# A nanobody against a BetI-type repressor domain

The starting design was a nanobody whose three CDR loops lay across a mostly helical surface of its target, the BetI-type transcriptional repressor C-terminal domain-containing protein of Rhodococcus hoagii. All structures and outcomes here were computed, and none was measured in an assay.

Target sequence: MRHYFPNSEDMLAEALSLARAQQRRRIDSMVVSATPQQHVKQLWREALPLTEESRLEAQVWLAVQVAIKTTRVAEVLDSIDAELDHLCEWTATVLAPASAPAVTGAEIRAFTDGLTMNAVLRPRTFSFDQVAILFDSYLARLQ

Starting nanobody: QVQLQESGGGLVQPGGSLRLSCAASGTLSYILKMGWYRQAPGKERELVASIWFNGSATYAESVEGRFTISRDNVKNTLYLQMNSLKPEDTAMYYCRDLFGNSWGQGTQVTVSS

In silico complex, binder last:
Amino acid sequence: MRHYFPNSEDMLAEALSLARAQQRRRIDSMVVSATPQQHVKQLWREALPLTEESRLEAQVWLAVQVAIKTTRVAEVLDSIDAELDHLCEWTATVLAPASAPAVTGAEIRAFTDGLTMNAVLRPRTFSFDQVAILFDSYLARLQ
Amino acid sequence: QVQLQESGGGLVQPGGSLRLSCAASGTLSYILKMGWYRQAPGKERELVASIWFNGSATYAESVEGRFTISRDNVKNTLYLQMNSLKPEDTAMYYCRDLFGNSWGQGTQVTVSS
């Protein structure tokens, strides 16, 4: 494998880009016919590690977080962070109207990053079902 | 709630061009995905083009290469540039906030045969 990637930057950036593309394809194929609240759940089910496929994507994302970040890897991460931050802000807007003293996108980001980290590092405790239950319970408390 | 208002439709000859606009209330930075749909007489409403908040766009096969979707977050406006128009492009065109499930009222595009 290393003989085809002269440095670890190319390999990490490529893996992260492929994981992102895979996730994007699943989201693009979603049927859009539900309420905004239902769409929150649909989108997060593709972003959270709730299947073998999405857990592998999360594993790549987490591995990159602990690596020494080169310029190329950092640029890909910045793009992913912008997308996640927008998803979190949109989630807050849909679930907690602007006039309420509601959760922020940053708080949603902290919670979902923690769920993702635990699902990757502790899969026996944070099974797919447990991650889904915890996320649904969290969203219910925000409404 | 996001409110959407289309404009820019009209009558045009085959081979001509039109630019549709969709004004959105609020900021587009909180709208994850926007799209243009169209409905020809007697047909179902179909997706023509969609665009993510980061500019990534997808097109129906029938319009690829001829239509360009874009968004301007400063003006809070979604655009559809339609070139090389054909009679089969005749339809009512709607702007949609896909995940907010909001529709505009539509703007008519008529390409004379």

Numbering runs sequentially along each chain, without an antibody scheme. In CDR1, L32 lay against the target's H86, L87 and W90, and K33 formed a salt bridge with its D28. In CDR2, W52 covered the target's R24 and I27, while F53 and N54 met its E83. CDR3 followed the target's V32–A34 loop and set F99 among its H39, L43 and W90. Each design below was made from the incumbent, the best design so far, and compared with it.

## Along the helix bearing H86

The first design changed F to Y at position 53, and one would expect it to bind far more weakly. The binder's F53 had rested on the target's E83 and H86, but the tyrosine version could not be placed with confidence. The added hydroxyl may have lacked room or a partner.

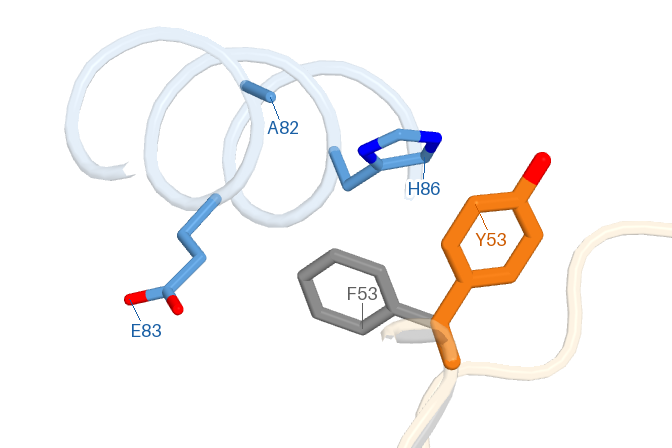
F to Y at 53, laid onto the earlier pose near target A82, E83 and H86, with the old side chain gray, the new one orange and the target blue. Throughout, dashed lines are the polar contacts of just the one model drawn; some don't hold up in repeat predictions, and the text doesn't count them.

With L to F at position 32, predicted binding was judged far worse. Leucine had fitted against the target's H86, L87 and W90, whereas phenylalanine gave no reliable pose. This patch perhaps suits leucine's particular shape, since hydrophobicity alone was not enough.

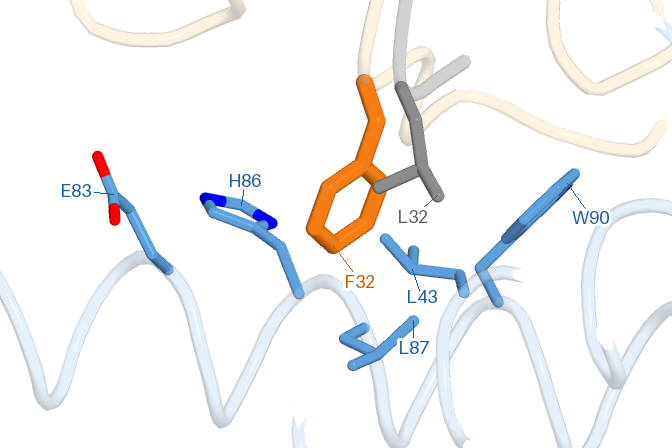
L to F at 32, with target H86, L87 and W90.

I'd call Y to K at position 30 a predicted winner. Tyrosine had leaned on the target's E89, while lysine hydrogen-bonded through the backbone to its H86. A positive charge could suit this acidic neighborhood, but no salt bridge appeared, so the side chain's role was unclear. This design became the incumbent.

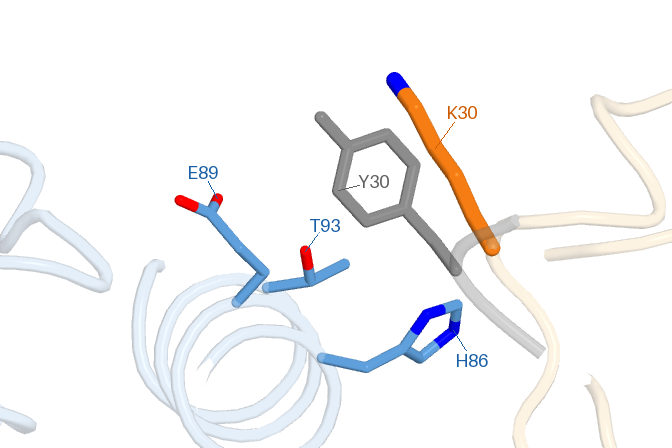
Y to K at 30, with target H86, E89 and T93.

## The hydrophobic patch by H39 and L43

As a result of F to M at 53, L to N at 98 and F to N at 99, predicted affinity fell steeply. The binder's L98 had touched the target's V32. Its F99 had nestled among the target's V32, H39, L43 and W90, with a backbone hydrogen bond to H39. No dependable pose remained. Small polar amides would cover this greasy surface poorly, though the loss of the ring at 53 could also have mattered.

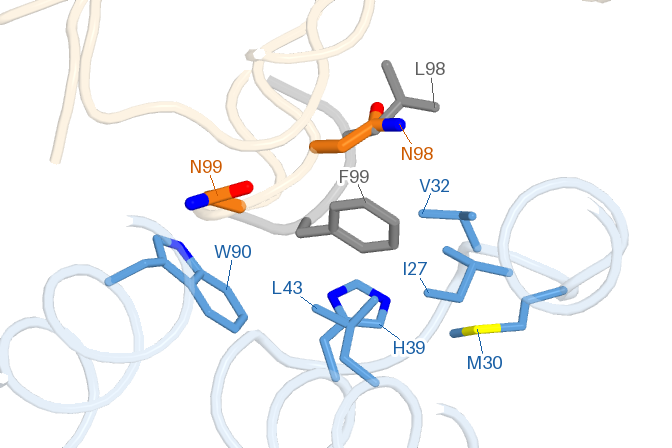
F to N at 99 and L to N at 98, laid onto the earlier pose near target V32, H39, L43 and W90.

For F to W at position 99, the computation gave weaker binding. Tryptophan kept the contacts with the target's H39, L43 and W90, including the backbone bond, and reached its I27 and M30 while leaving V32. The larger ring apparently fitted less comfortably despite its longer reach.

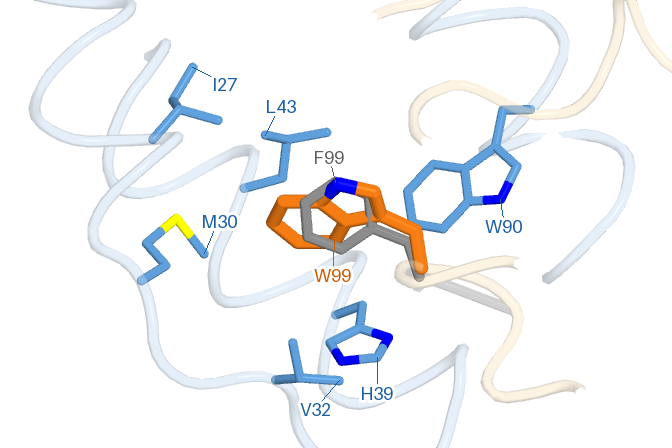
F to W at 99, with target I27, M30, V32, H39, L43 and W90.

One would expect the design with S to G at 56, F to L at 99 and G to R at 100 to bind much less tightly. The binder's S56 and G100 had only grazed the target's R24 and P36, respectively, and the new complex had no trustworthy arrangement. Leucine may have underfilled the space left by F99, or arginine may have restricted a loop that needed glycine.

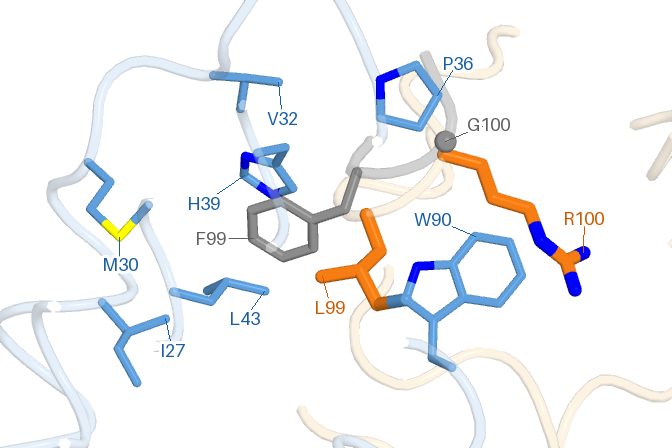
F to L at 99 and G to R at 100, with target V32, P36, H39, L43 and W90.

## Around R24 and D28

The design with W to F at position 52 was judged worse in predicted binding. Tryptophan had lain over the target's R24 and I27 and hydrogen-bonded to its D28, but phenylalanine held no lasting contact. It is smaller and lacks the indole NH, so both reach and hydrogen bonding probably counted.

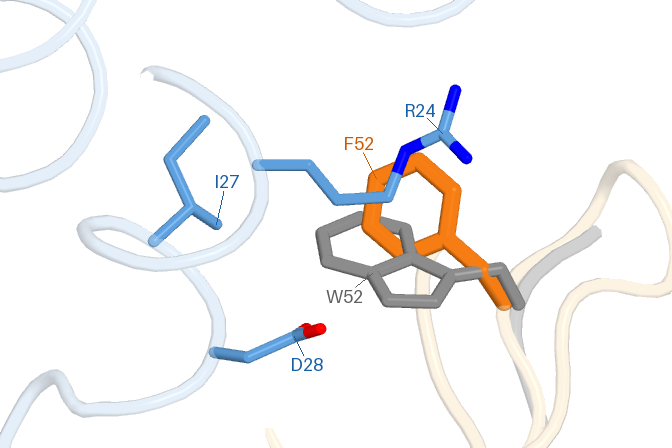
W to F at 52, with target R24, I27 and D28.

## Across the loops

I'd call the combination of L to M at 32, T to S at 58 and G to V at 100 a heavy loser in the predictions. The binder's T58 and G100 had merely brushed the target's D28 and P36, while L32 had been well seated by its L87 and W90. The model found no convincing pose. Flexible methionine or a branched residue replacing glycine could have been responsible, but neither was tested alone.

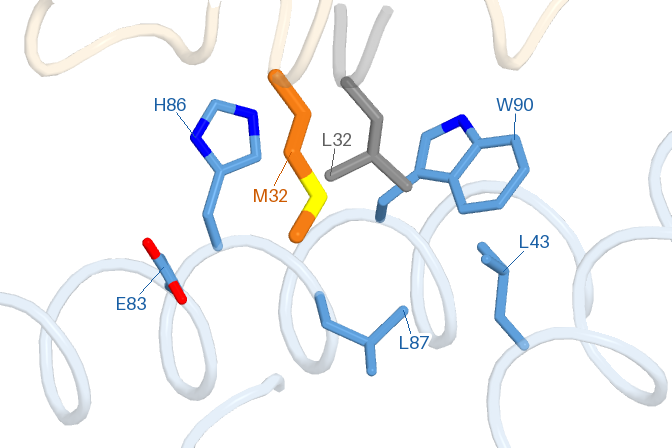
L to M at 32, with target H86, L87 and W90.

After K to S at 30 and F to L at 53, predicted affinity dropped sharply. Both original residues had engaged the target's H86, K30 through the backbone and F53 through packing, and the variant's placement was uncertain. Serine could in principle make the same backbone bond, which tentatively points to the missing flat ring at 53.

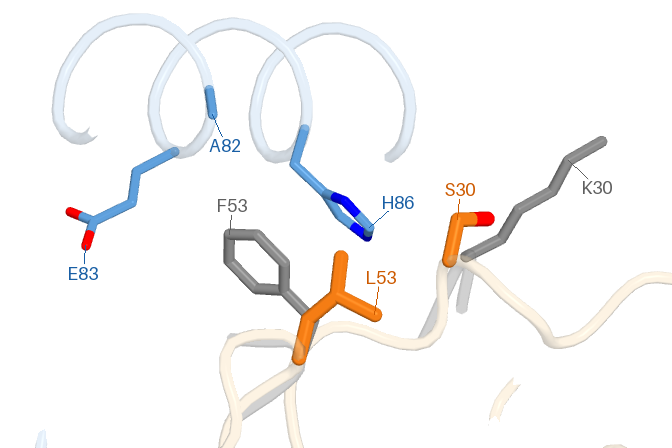
F to L at 53 and K to S at 30, laid onto the earlier pose near target A82, E83 and H86.

Much weaker binding was computed for K to Y at 30, L to F at 98 and F to Y at 99, and no clear pose emerged. Tyrosine at 30 had been compatible with the starting pose, so the CDR3 edits seem likelier causes. They put extra bulk beside the target's V32 and a hydroxyl into the patch by its L43 and W90.

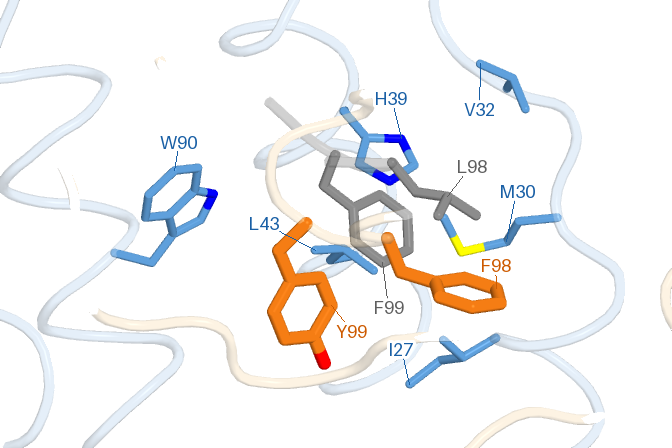
F to Y at 99 and L to F at 98, with target V32, H39, L43 and W90.

With L to F at 32, F to L at 53 and L to F at 98, one would expect a far looser complex. Contacts with the target's H86 helix and V32 gave way to an unresolved pose. The edit at 32 had done as badly alone, so this design said little about the other two.

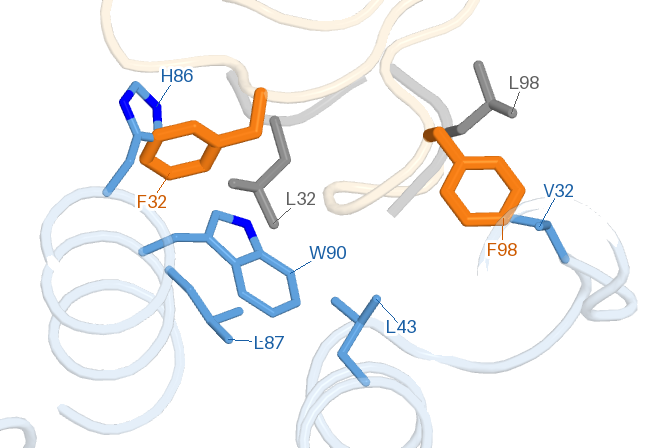
L to F at 32 and at 98, laid onto the earlier pose near target V32, H86, L87 and W90.

## CDR3 against V32 and H39

The predicted binding of F to I at position 99 was rated far worse. Phenylalanine had spanned the target's V32, H39, L43 and W90, whereas isoleucine left the nanobody without a credible placement. Together with the tryptophan result, this suggested that the site selects for size and shape as well as hydrophobicity.

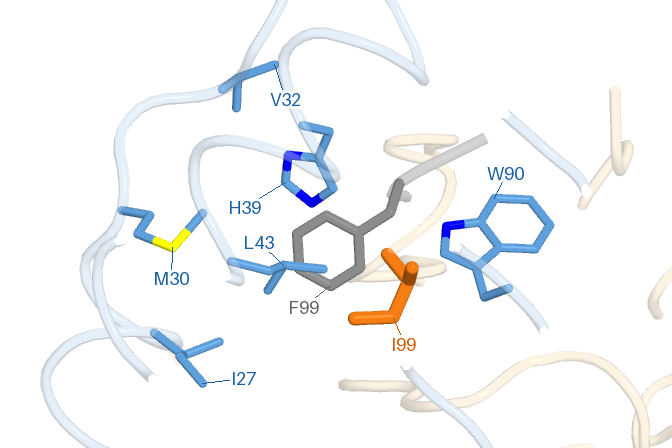
F to I at 99, with target V32, H39, L43 and W90.

I'd count R to K at 96 with F to R at 99 as a predicted loser. The nanobody adopted a different pose. R96 had hydrogen-bonded to the backbone of the target's V32, but the shorter lysine made no stable contact. R99 retained the backbone bond to the target's H39 and the packing on L43, and formed a salt bridge with its E83. It also came near the like-charged R24 and no longer lay on W90, which may have outweighed that bridge.

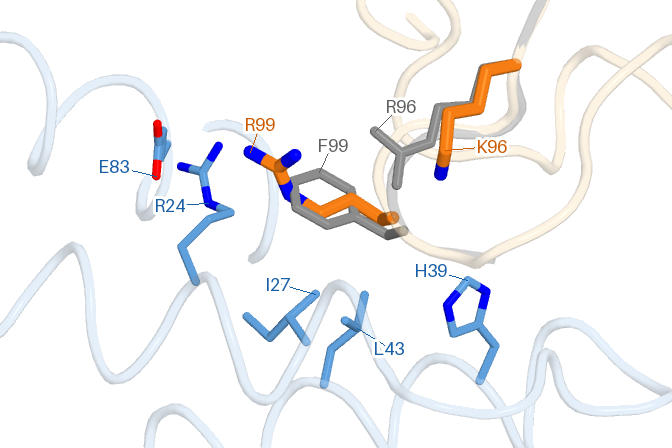
F to R at 99 and R to K at 96, with the old binder laid onto the new pose near target R24, H39, L43 and E83.

## CDR2 beside R24

As a result of N to D at 54, S to D at 56 and L to I at 98, predicted affinity increased. Position 54 traded a hydrogen bond with the target's E83 for a salt bridge with its R24. Position 56, which had only skimmed R24, now bridged to it too, despite lying near the target's negative D28. I98 rested on the target's V32 as leucine had. Charge pairing is a plausible explanation, although no edit was isolated. All three were carried into the new incumbent.

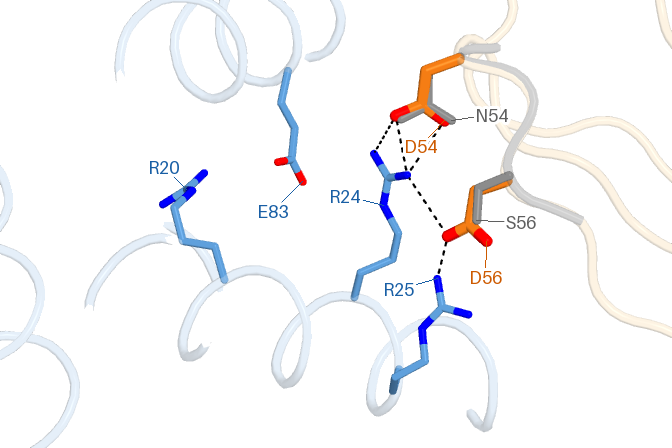
N to D at 54 and S to D at 56, with target R20, R24, R25 and E83.

## The edges of CDR1 and its neighboring loops

The computation gave far weaker binding for S to T at 29 with I to N at 98. S29 had hydrogen-bonded through the backbone to the target's H86, which threonine scarcely reached. N98 gave up packing on the target's V32 for a backbone bond to its H39. The pose shifted, so that the binder's L32 left the target's L87 and W90 for E83, and F53 came off H86. Either edit might have displaced these hydrophobic contacts.

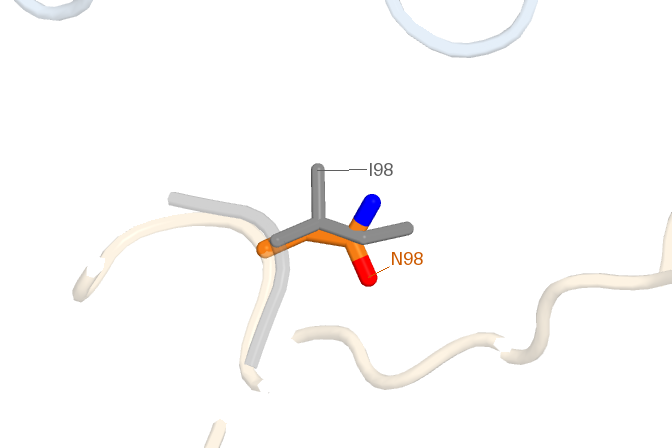
I to N at 98, with the old binder laid onto the new pose and no target residue close enough to draw.

The design with L to I at 28 and A to T at 57 was judged better in predicted binding. Neither position touched the target consistently, before or after. Elsewhere, the binder's F99 gained contact with the target's I27, and N101 recovered a hydrogen bond to the backbone of its A34. The branched side chains may have adjusted the loops, but the contacts did not show how. Both edits were kept.

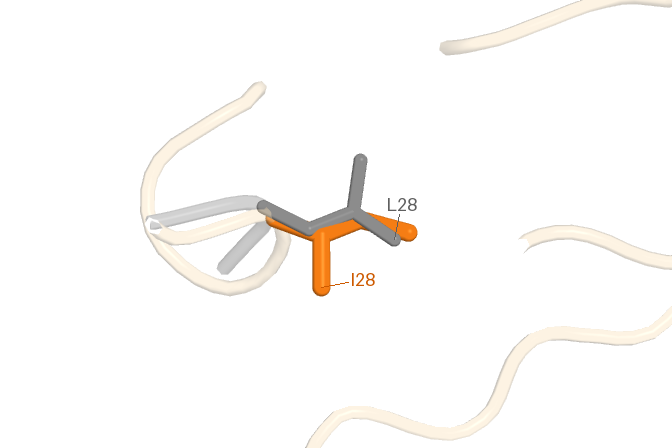
L to I at 28, with no target residue close enough to draw.

## What the target wants

That design was the overall best, carrying I28, K30, D54, D56, T57 and I98. Its predicted binding was far better than that of the start, with moderate confidence in the modelled interface.

Final nanobody: QVQLQESGGGLVQPGGSLRLSCAASGTISKILKMGWYRQAPGKERELVASIWFDGDTTYAESVEGRFTISRDNVKNTLYLQMNSLKPEDTAMYYCRDIFGNSWGQGTQVTVSS

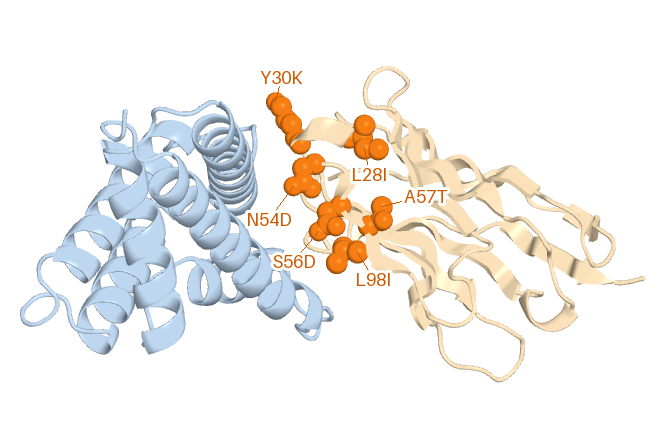
The final complex, with the target pale blue, the binder pale orange and side chains that differ from the start as orange spheres.

The predictions favored a closely fitted hydrophobic center: leucine at 32 against the target's H86, L87 and W90, phenylalanine at 53 over its A82, E83 and H86, and phenylalanine at 99 among its I27, V32, H39, L43 and W90. Position 52 did better with tryptophan, which both packed and hydrogen-bonded to the target's D28, and position 98 did best with a branched aliphatic residue on the target's V32.

Around that center, the favored design paired aspartates at 54 and 56 with the target's R24, and K33 with its D28. The binder's R96 and N101 held the backbone of the target's V32–A34 loop, and S29 bonded to its H86. Lysine was preferred to tyrosine at 30, though it had no steady contact in the final model.

The predictions argued against resizing the central side chains, adding a hydroxyl at 53, or putting polar residues at 98 and 99. Replacing G100 also looked risky, although it was only tried alongside other edits.